Biochemist: The target is a phage gp6-like head-tail connector protein from Hyphomicrobiales.

Its sequence is: MASLVTLEFVKAALHIIERDENGVVLDHEDDGLIQGYIDSVEEAVLRYLRRLAVTPPWTAADAPKAVKQAIVLGVASLYDPEAPELLSGLGSSDPKNPLVGLLCMMRKPTVA

The starting minibinder is: GKRLRLYIFLFGKKKGKDEYEFLRAVVFVVSSDGSKIYDMPVKAKKISKNEVSATVNVDGKEYTENFDLFELMEDPNGEFMIPFSLKVN

Folding the sequences together gives this model.
Amino acid sequence: MASLVTLEFVKAALHIIERDENGVVLDHEDDGLIQGYIDSVEEAVLRYLRRLAVTPPWTAADAPKAVKQAIVLGVASLYDPEAPELLSGLGSSDPKNPLVGLLCMMRKPTVA
Amino acid sequence: GKRLRLYIFLFGKKKGKDEYEFLRAVVFVVSSDGSKIYDMPVKAKKISKNEVSATVNVDGKEYTENFDLFELMEDPNGEFMIPFSLKVN
Repeated sequence: MASLVTLEFVKAALHIIERDENGVVLDHEDDGLIQGYIDSVEEAVLRYLRRLAVTPPWTAADAPKAVKQAIVLGVASLYDPEAPELLSGLGSSDPKNPLVGLLCMMRKPTVA
Repeated sequence: GKRLRLYIFLFGKKKGKDEYEFLRAVVFVVSSDGSKIYDMPVKAKKISKNEVSATVNVDGKEYTENFDLFELMEDPNGEFMIPFSLKVN
């Protein structure tokens, strides 16, 4: 499954990205963990939107910016121990949850 | 007081090589009590080859932060966003 956000974009959002003098991103000990969080949150977001089986799938180039913002926030909620937990509120469609706020108007309708 | 985390997305449009128009910011204010989303026009300017200074207003308080152009994500229409975050006590 192609990632809708890059590891670098997420690390920048978490304010943990570091670069050498040539602009090359330096490795971080949590890179593997963060990529795992990206994969998991992306799946949860696409499941909420009912797009896991949609063809053609979004790519990093054409995914809506709100979807990318939601993925970043979801990863932040898993990575930052001081952050509030956000992903369970997505599953329950909690209207106070910022992920629901970003995504609810994009959610594909169910067909009876 | 509450402890807050701000996630800021600076939006704009690429006008040409090294030429950027900055249009708006979306700010997520996240705390233990919940979250708020703000969407506002932004005052921003490029201050060096790779840095943009932008100011956002959250609940009457201004935050001026440096965004890194290396971290820009651009769509096929030339519209971009740059992420940033900070912790506020």

Structural biologist: Every structure and outcome here is predicted, and none is measured.

Biochemist: What happens when binder phenylalanine 9 goes to isoleucine?

Structural biologist: It ranks lower than the start and is dropped. The ring lies against target Phe9, Gln69 and Val72. Isoleucine may be too small to span that patch, though the variant gives no reliable structure to check.

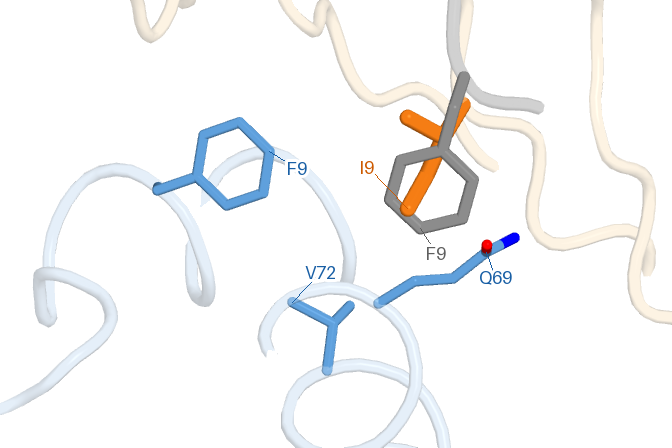
Phenylalanine 9 to isoleucine, with the old side chain gray, the new one orange, and target Phe9, Gln69 and Val72 blue. Each close-up shows one of several predicted models, with close polar atoms joined by dashes; the text goes by what most predictions agree on, which may be fewer bonds.

Biochemist: And methionine 73 to phenylalanine with proline 83 to tryptophan?

Structural biologist: The pair ranks about level, so the start stays. Binder residue 73 keeps target Phe9 and trades Lys68 for Glu8 and Val25. Residue 83 leaves target Phe9 and Ala12, reaches Ala76 and makes backbone hydrogen bonds with Ala13 and His15. The binder shifts, and gains may offset losses.

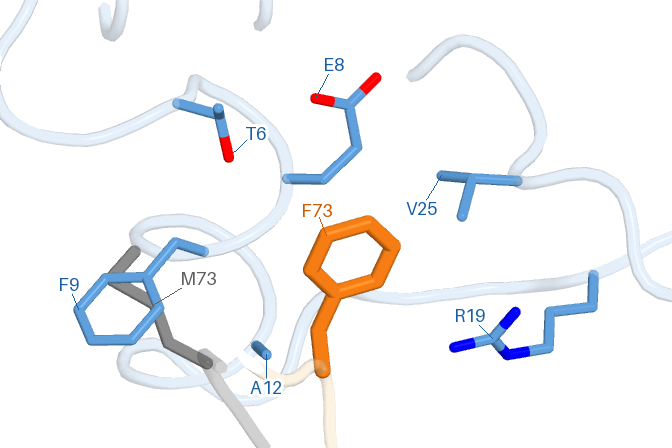
Methionine 73 to phenylalanine near target Glu8, Phe9 and Val25, with the old binder overlaid on the new pose.

Biochemist: What about valine 26 to tyrosine with phenylalanine 84 to aspartate?

Structural biologist: That scores far below the start and is set aside. The valine only grazes target Gln69, while the phenylalanine rests on target His15. The variant cannot be placed with confidence, and neither mutation can be singled out.

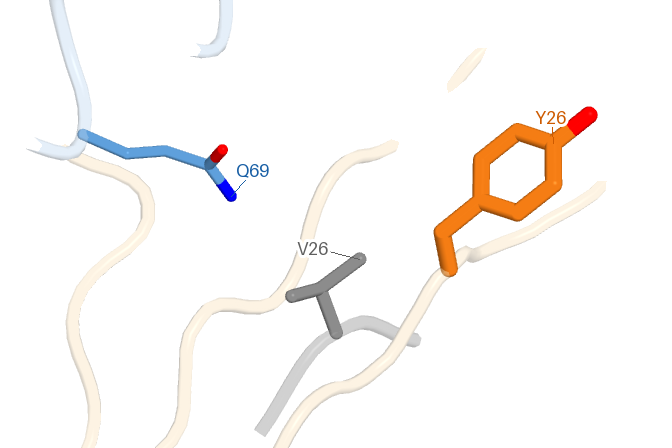
Valine 26 to tyrosine near target Gln69, with the variant overlaid on the earlier pose.

Biochemist: How does phenylalanine 70 to serine fare?

Structural biologist: It ranks higher and becomes the best design so far. In this binder loop, phenylalanine leans on target Arg19 and Gly23, with a backbone hydrogen bond to Arg19. Serine also hydrogen-bonds to Arg19, and binder Met81 gains target Gln69. Some packing is lost too, so the contacts don't fully explain the gain.

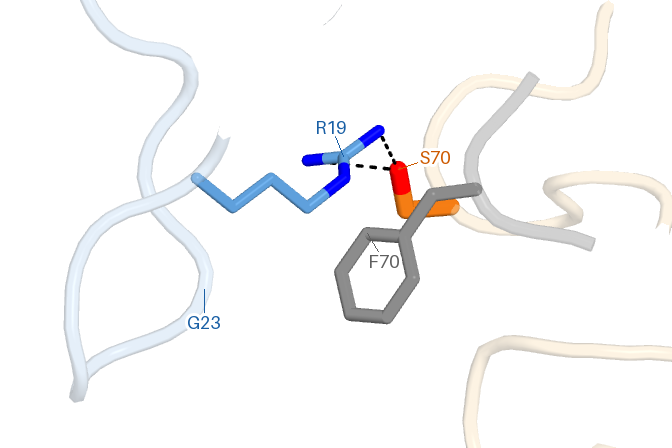
Phenylalanine 70 to serine beside target Arg19 and Gly23.

Biochemist: On that design, what does methionine 81 to valine do?

Structural biologist: It is predicted to destabilize the complex greatly, so methionine stays. Its flexible side chain stretches from a binder strand to target Phe9, Lys65 and Gln69. Short, branched valine probably cannot cover that distance, though no dependable pose emerges.

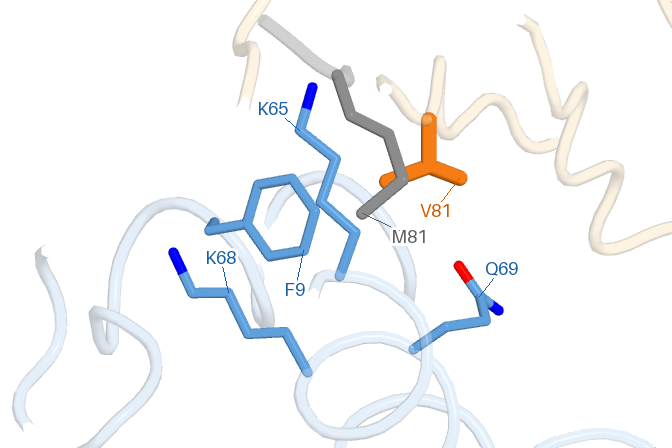
Methionine 81 to valine with target Phe9, Lys65, Lys68 and Gln69.

Biochemist: This round pairs tyrosine 7 to glutamate with proline 83 to tryptophan. The result?

Structural biologist: It underperforms badly in silico and is dropped. Binder residue 7 keeps target Leu73 but loses Ala76, which the tryptophan now touches along with Ala13 and Leu14. The pose moves, and binder Asp75 loses its salt bridge to target Lys65. A charge on a nonpolar patch is plausibly costly, but the two effects aren't separated.

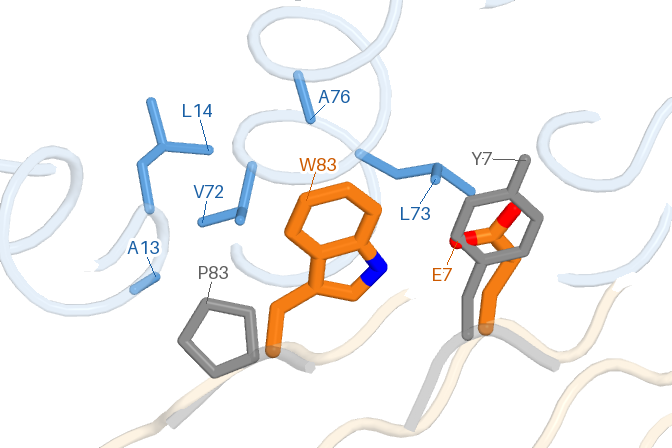
Tyrosine 7 to glutamate and proline 83 to tryptophan near target Ala13, Leu73 and Ala76, with the old binder overlaid on the new pose.

Biochemist: And methionine 81 to isoleucine with proline 83 to glycine?

Structural biologist: The modelled interface deteriorates, and neither is kept. Isoleucine holds target Phe9 and Gln69 but swaps Lys65 for Ala13. Glycine hydrogen-bonds to the backbone of target Ala13 but has no side chain to pack against Phe9. The binder shifts and its Tyr7 leaves target Leu73 and Ala76, so lost packing may be responsible.

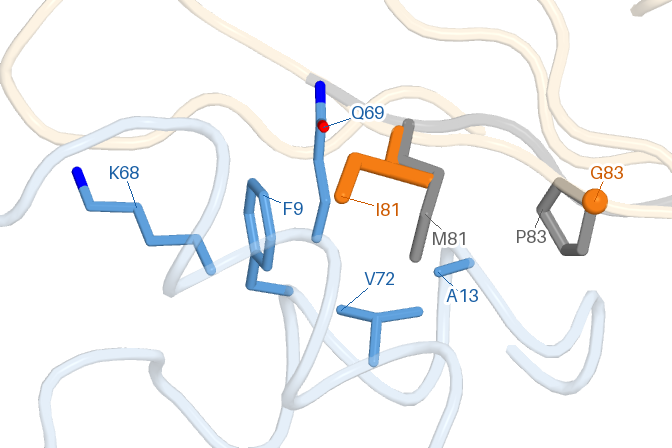
Methionine 81 to isoleucine and proline 83 to glycine near target Phe9, Ala13 and Gln69, with the old binder overlaid on the new pose.

Biochemist: What of valine 26 to aspartate with phenylalanine 84 to serine?

Structural biologist: It scores far above the best design so far, and both carry forward. Aspartate hydrogen-bonds to target Gln69, which valine hardly reaches, and serine replaces ring packing on target His15 with a hydrogen bond. Polar partners seem to suit these residues, but the binder also repositions, and neither mutation earns the credit alone.

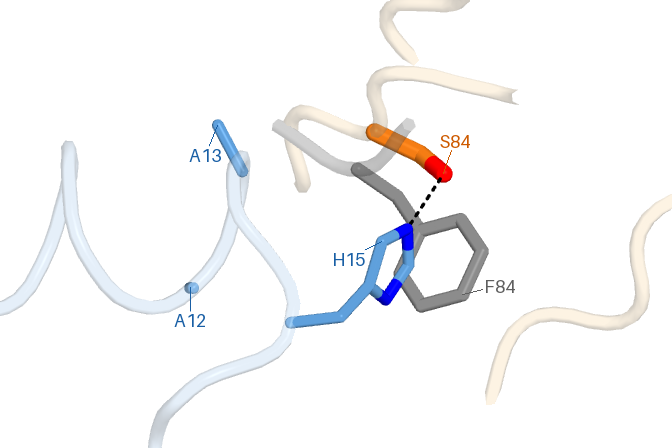
Phenylalanine 84 to serine with target Ala12, Ala13 and His15.

Biochemist: How about valine 30 to isoleucine?

Structural biologist: It ranks far lower, so valine stays. Valine sits against target Pro84 and Pro98, whereas isoleucine loses Pro84 and adds Leu73 and Leu86. Binder Lys2 and Arg3 lose hydrogen bonds to the target's backbone at residues 81 to 83. Perhaps the extra carbon disturbs the fit against that loop.

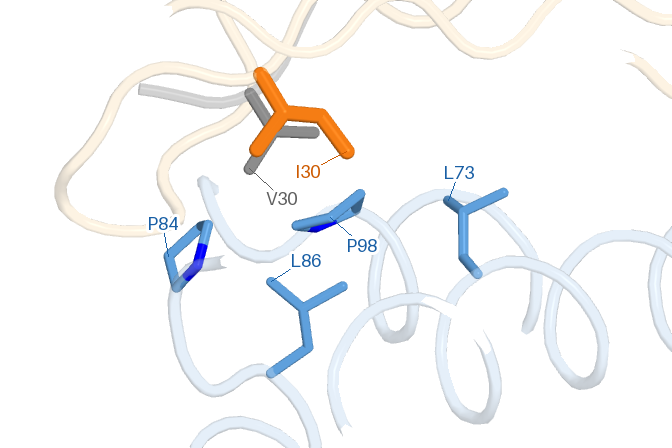
Valine 30 to isoleucine among target Leu73, Pro84, Leu86 and Pro98.

Biochemist: And serine 35 to threonine with glutamate 71 to alanine?

Structural biologist: The modelled interface improves, making this the best design so far. Serine merely brushes target Lys96, while threonine settles against Pro98. Glutamate has no steady partner, while alanine touches target Glu8. Added packing and removing an acid near that glutamate could both help, but the pose shifts and their shares are unknown.

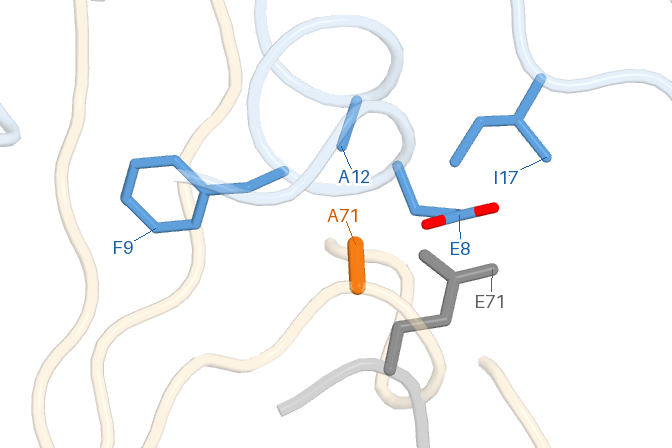
Glutamate 71 to alanine near target Glu8, Phe9, Ala12 and Ile17, with the old binder overlaid on the new pose.

Biochemist: What comes of phenylalanine 28 to tryptophan with glutamate 74 to asparagine?

Structural biologist: The ranking is essentially unchanged, and neither is adopted. Tryptophan keeps target Leu73 and Leu102 and exchanges Gln69 for Leu99, so either ring seems to suit these leucines. Binder residue 74 goes from skimming target Ala61 to a backbone hydrogen bond with Lys68.

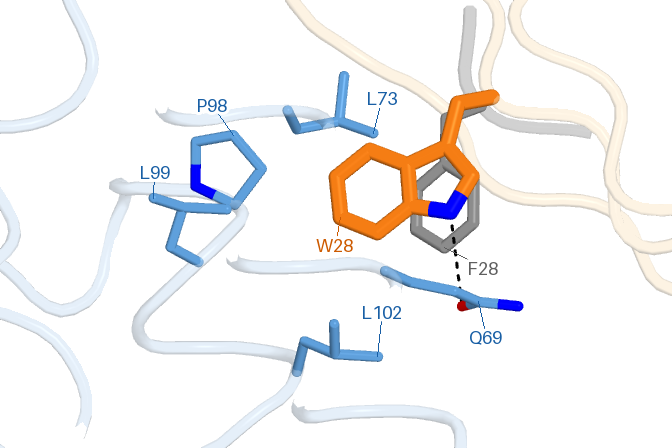
Phenylalanine 28 to tryptophan with target Gln69, Leu73, Leu99 and Leu102.

Biochemist: And phenylalanine 11 to leucine with serine 32 to alanine?

Structural biologist: It roughly ties and isn't carried forward. Leucine keeps little of the ring's contact with target Lys65, and alanine loses serine's faint touch on target Pro84. Both contacts appear dispensable.

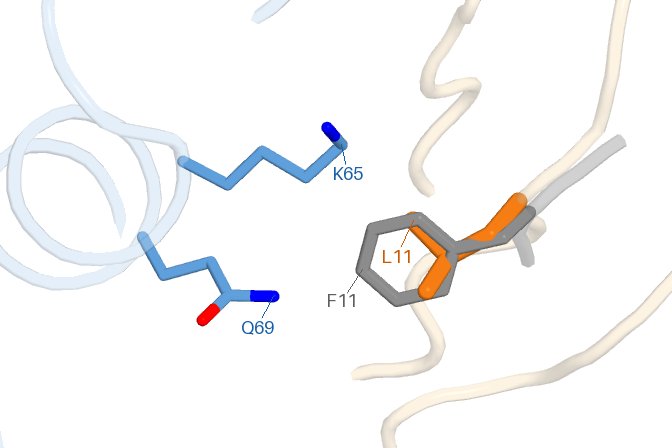
Phenylalanine 11 to leucine beside target Lys65 and Gln69.

Biochemist: What does aspartate 75 to proline do?

Structural biologist: It is predicted to destabilize the complex severely, so aspartate stays. The salt bridge to target Lys65 disappears, and proline finds no lasting partner. Binder Met73 and Pro76 also lose target Lys68 and Ala61, respectively, suggesting that backbone distortion adds to the loss of charge.

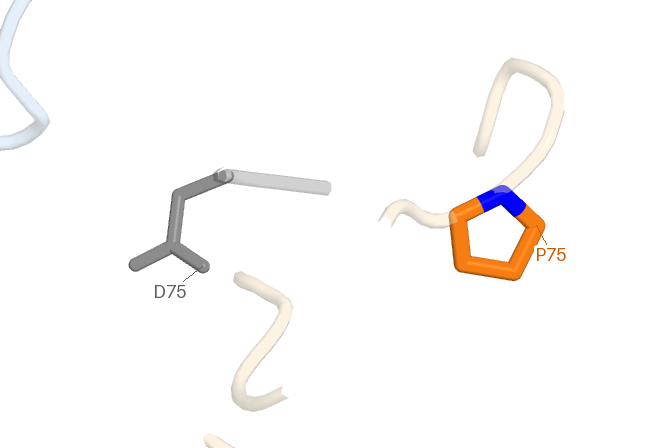
Aspartate 75 to proline, with the old binder overlaid on the new pose.

Biochemist: This round takes serine 70 to tyrosine. How does it compare?

Structural biologist: It scores about the same, and serine remains. Packing against target Arg19 replaces the hydrogen bond to it. A ring is tolerated in this design, so serine's earlier advantage over phenylalanine probably isn't just size.

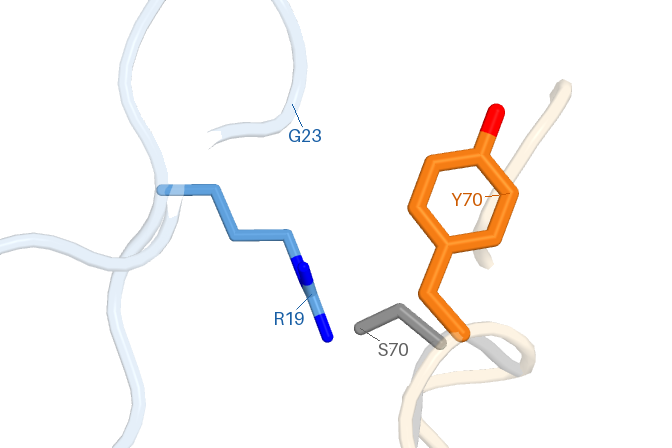
Serine 70 to tyrosine beside target Arg19 and Gly23.

Biochemist: And proline 76 to phenylalanine?

Structural biologist: It underperforms by a wide margin in silico and is dropped. The loop proline rests on target Ala61, whereas phenylalanine lies against Lys65 and Lys68. The binder moves, losing contacts with target Phe9, His15 and Arg19. Proline's compact, rigid ring may help seat this loop.

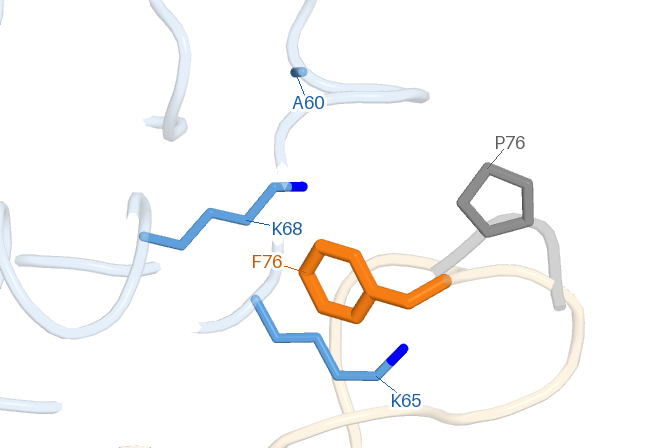
Proline 76 to phenylalanine near target Ala60, Lys65 and Lys68, with the old binder overlaid on the new pose.

Biochemist: What about arginine 5 to lysine with serine 32 to leucine?

Structural biologist: The pair is on a par with the best design so far, which stands. Arginine forms salt bridges with target Asp80 and Glu82, and lysine keeps the one to Asp80, which may suffice. Leucine loses serine's slight contact with target Pro84.

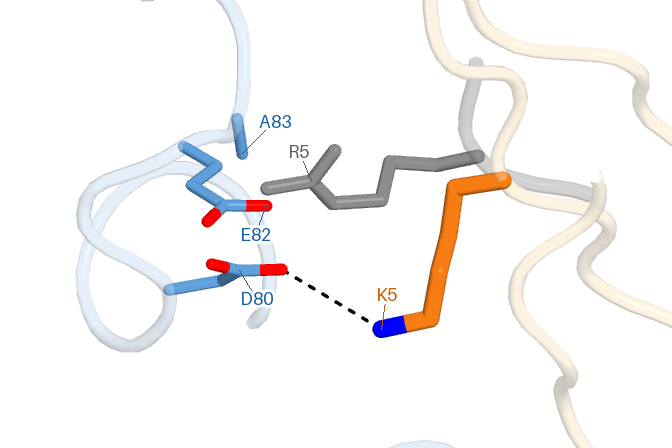
Arginine 5 to lysine with target Asp80, Glu82 and Ala83.

Biochemist: How does proline 83 to tyrosine fare?

Structural biologist: It ranks far lower, so proline stays. Proline fits against target Phe9, Ala12 and Ala13. Tyrosine keeps Ala13 but reaches toward Val72 and Ala76, while binder Phe9 loses target Phe9 and binder Phe28 loses target Gln69. It may disrupt neighbouring packing, though bulk alone is no explanation, since tryptophan here ties when paired with binder Phe73.

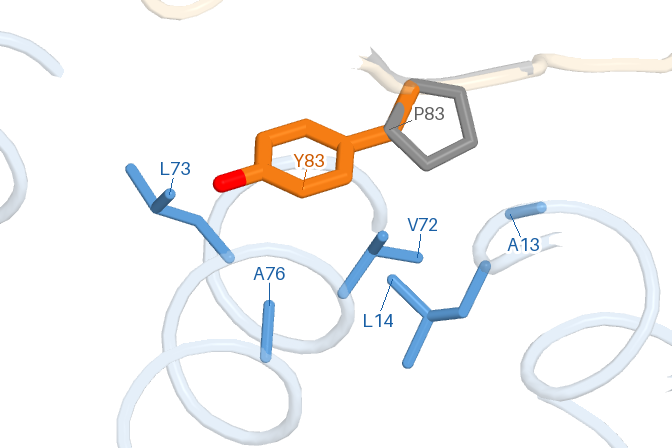
Proline 83 to tyrosine near target Ala13, Val72 and Ala76, with the old binder overlaid on the new pose.

Biochemist: Which design ranks highest overall?

Structural biologist: The one carrying Asp26, Thr35, Ser70, Ala71 and Ser84. It scores far above the start, with a confidently predicted interface.

Its sequence is: GKRLRLYIFLFGKKKGKDEYEFLRADVFVVSSDGTKIYDMPVKAKKISKNEVSATVNVDGKEYTENFDLSALMEDPNGEFMIPSSLKVN

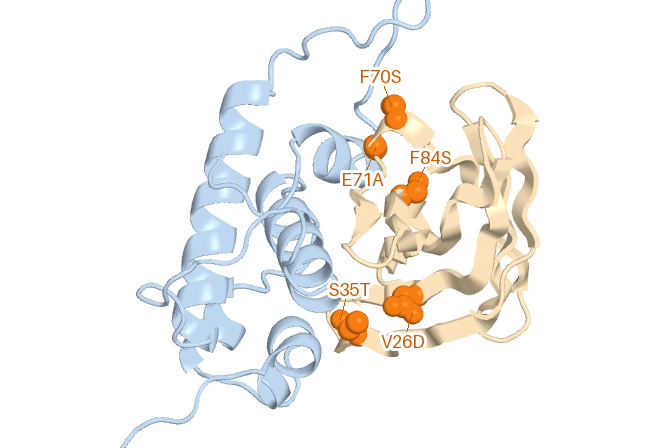
The whole final complex, with the target pale blue, the binder pale orange and side chains that differ from the start as orange spheres.

Biochemist: So what does this target want from a binder?

Structural biologist: The predictions favor nonpolar strand residues covering the target's helices around Phe9, Val72 and Leu73. On the binder, that means an aromatic ring at 9, a long, flexible methionine at 81 and probably aromatics at 7 and 28, with compact Val30, Pro76 and Pro83 alongside.

Around that core, they favor an acid at binder position 75 for target Lys65 and apparently a positive charge at 5 for target Asp80. Small hydrogen-bonding residues at 26 and 84, tested together, suit target Gln69 and His15. Binder Thr35 and Ala71 likewise help as a pair, serine or tyrosine serves at 70, and positions 11 and 32 seem permissive.

They disfavor shorter, branched side chains at binder positions 9 and 81, isoleucine at 30, proline at 75, phenylalanine at 76 and tyrosine at 83. Glutamate at 7, and tyrosine at 26 with aspartate at 84, also look unfavorable, though that evidence comes only from paired mutations.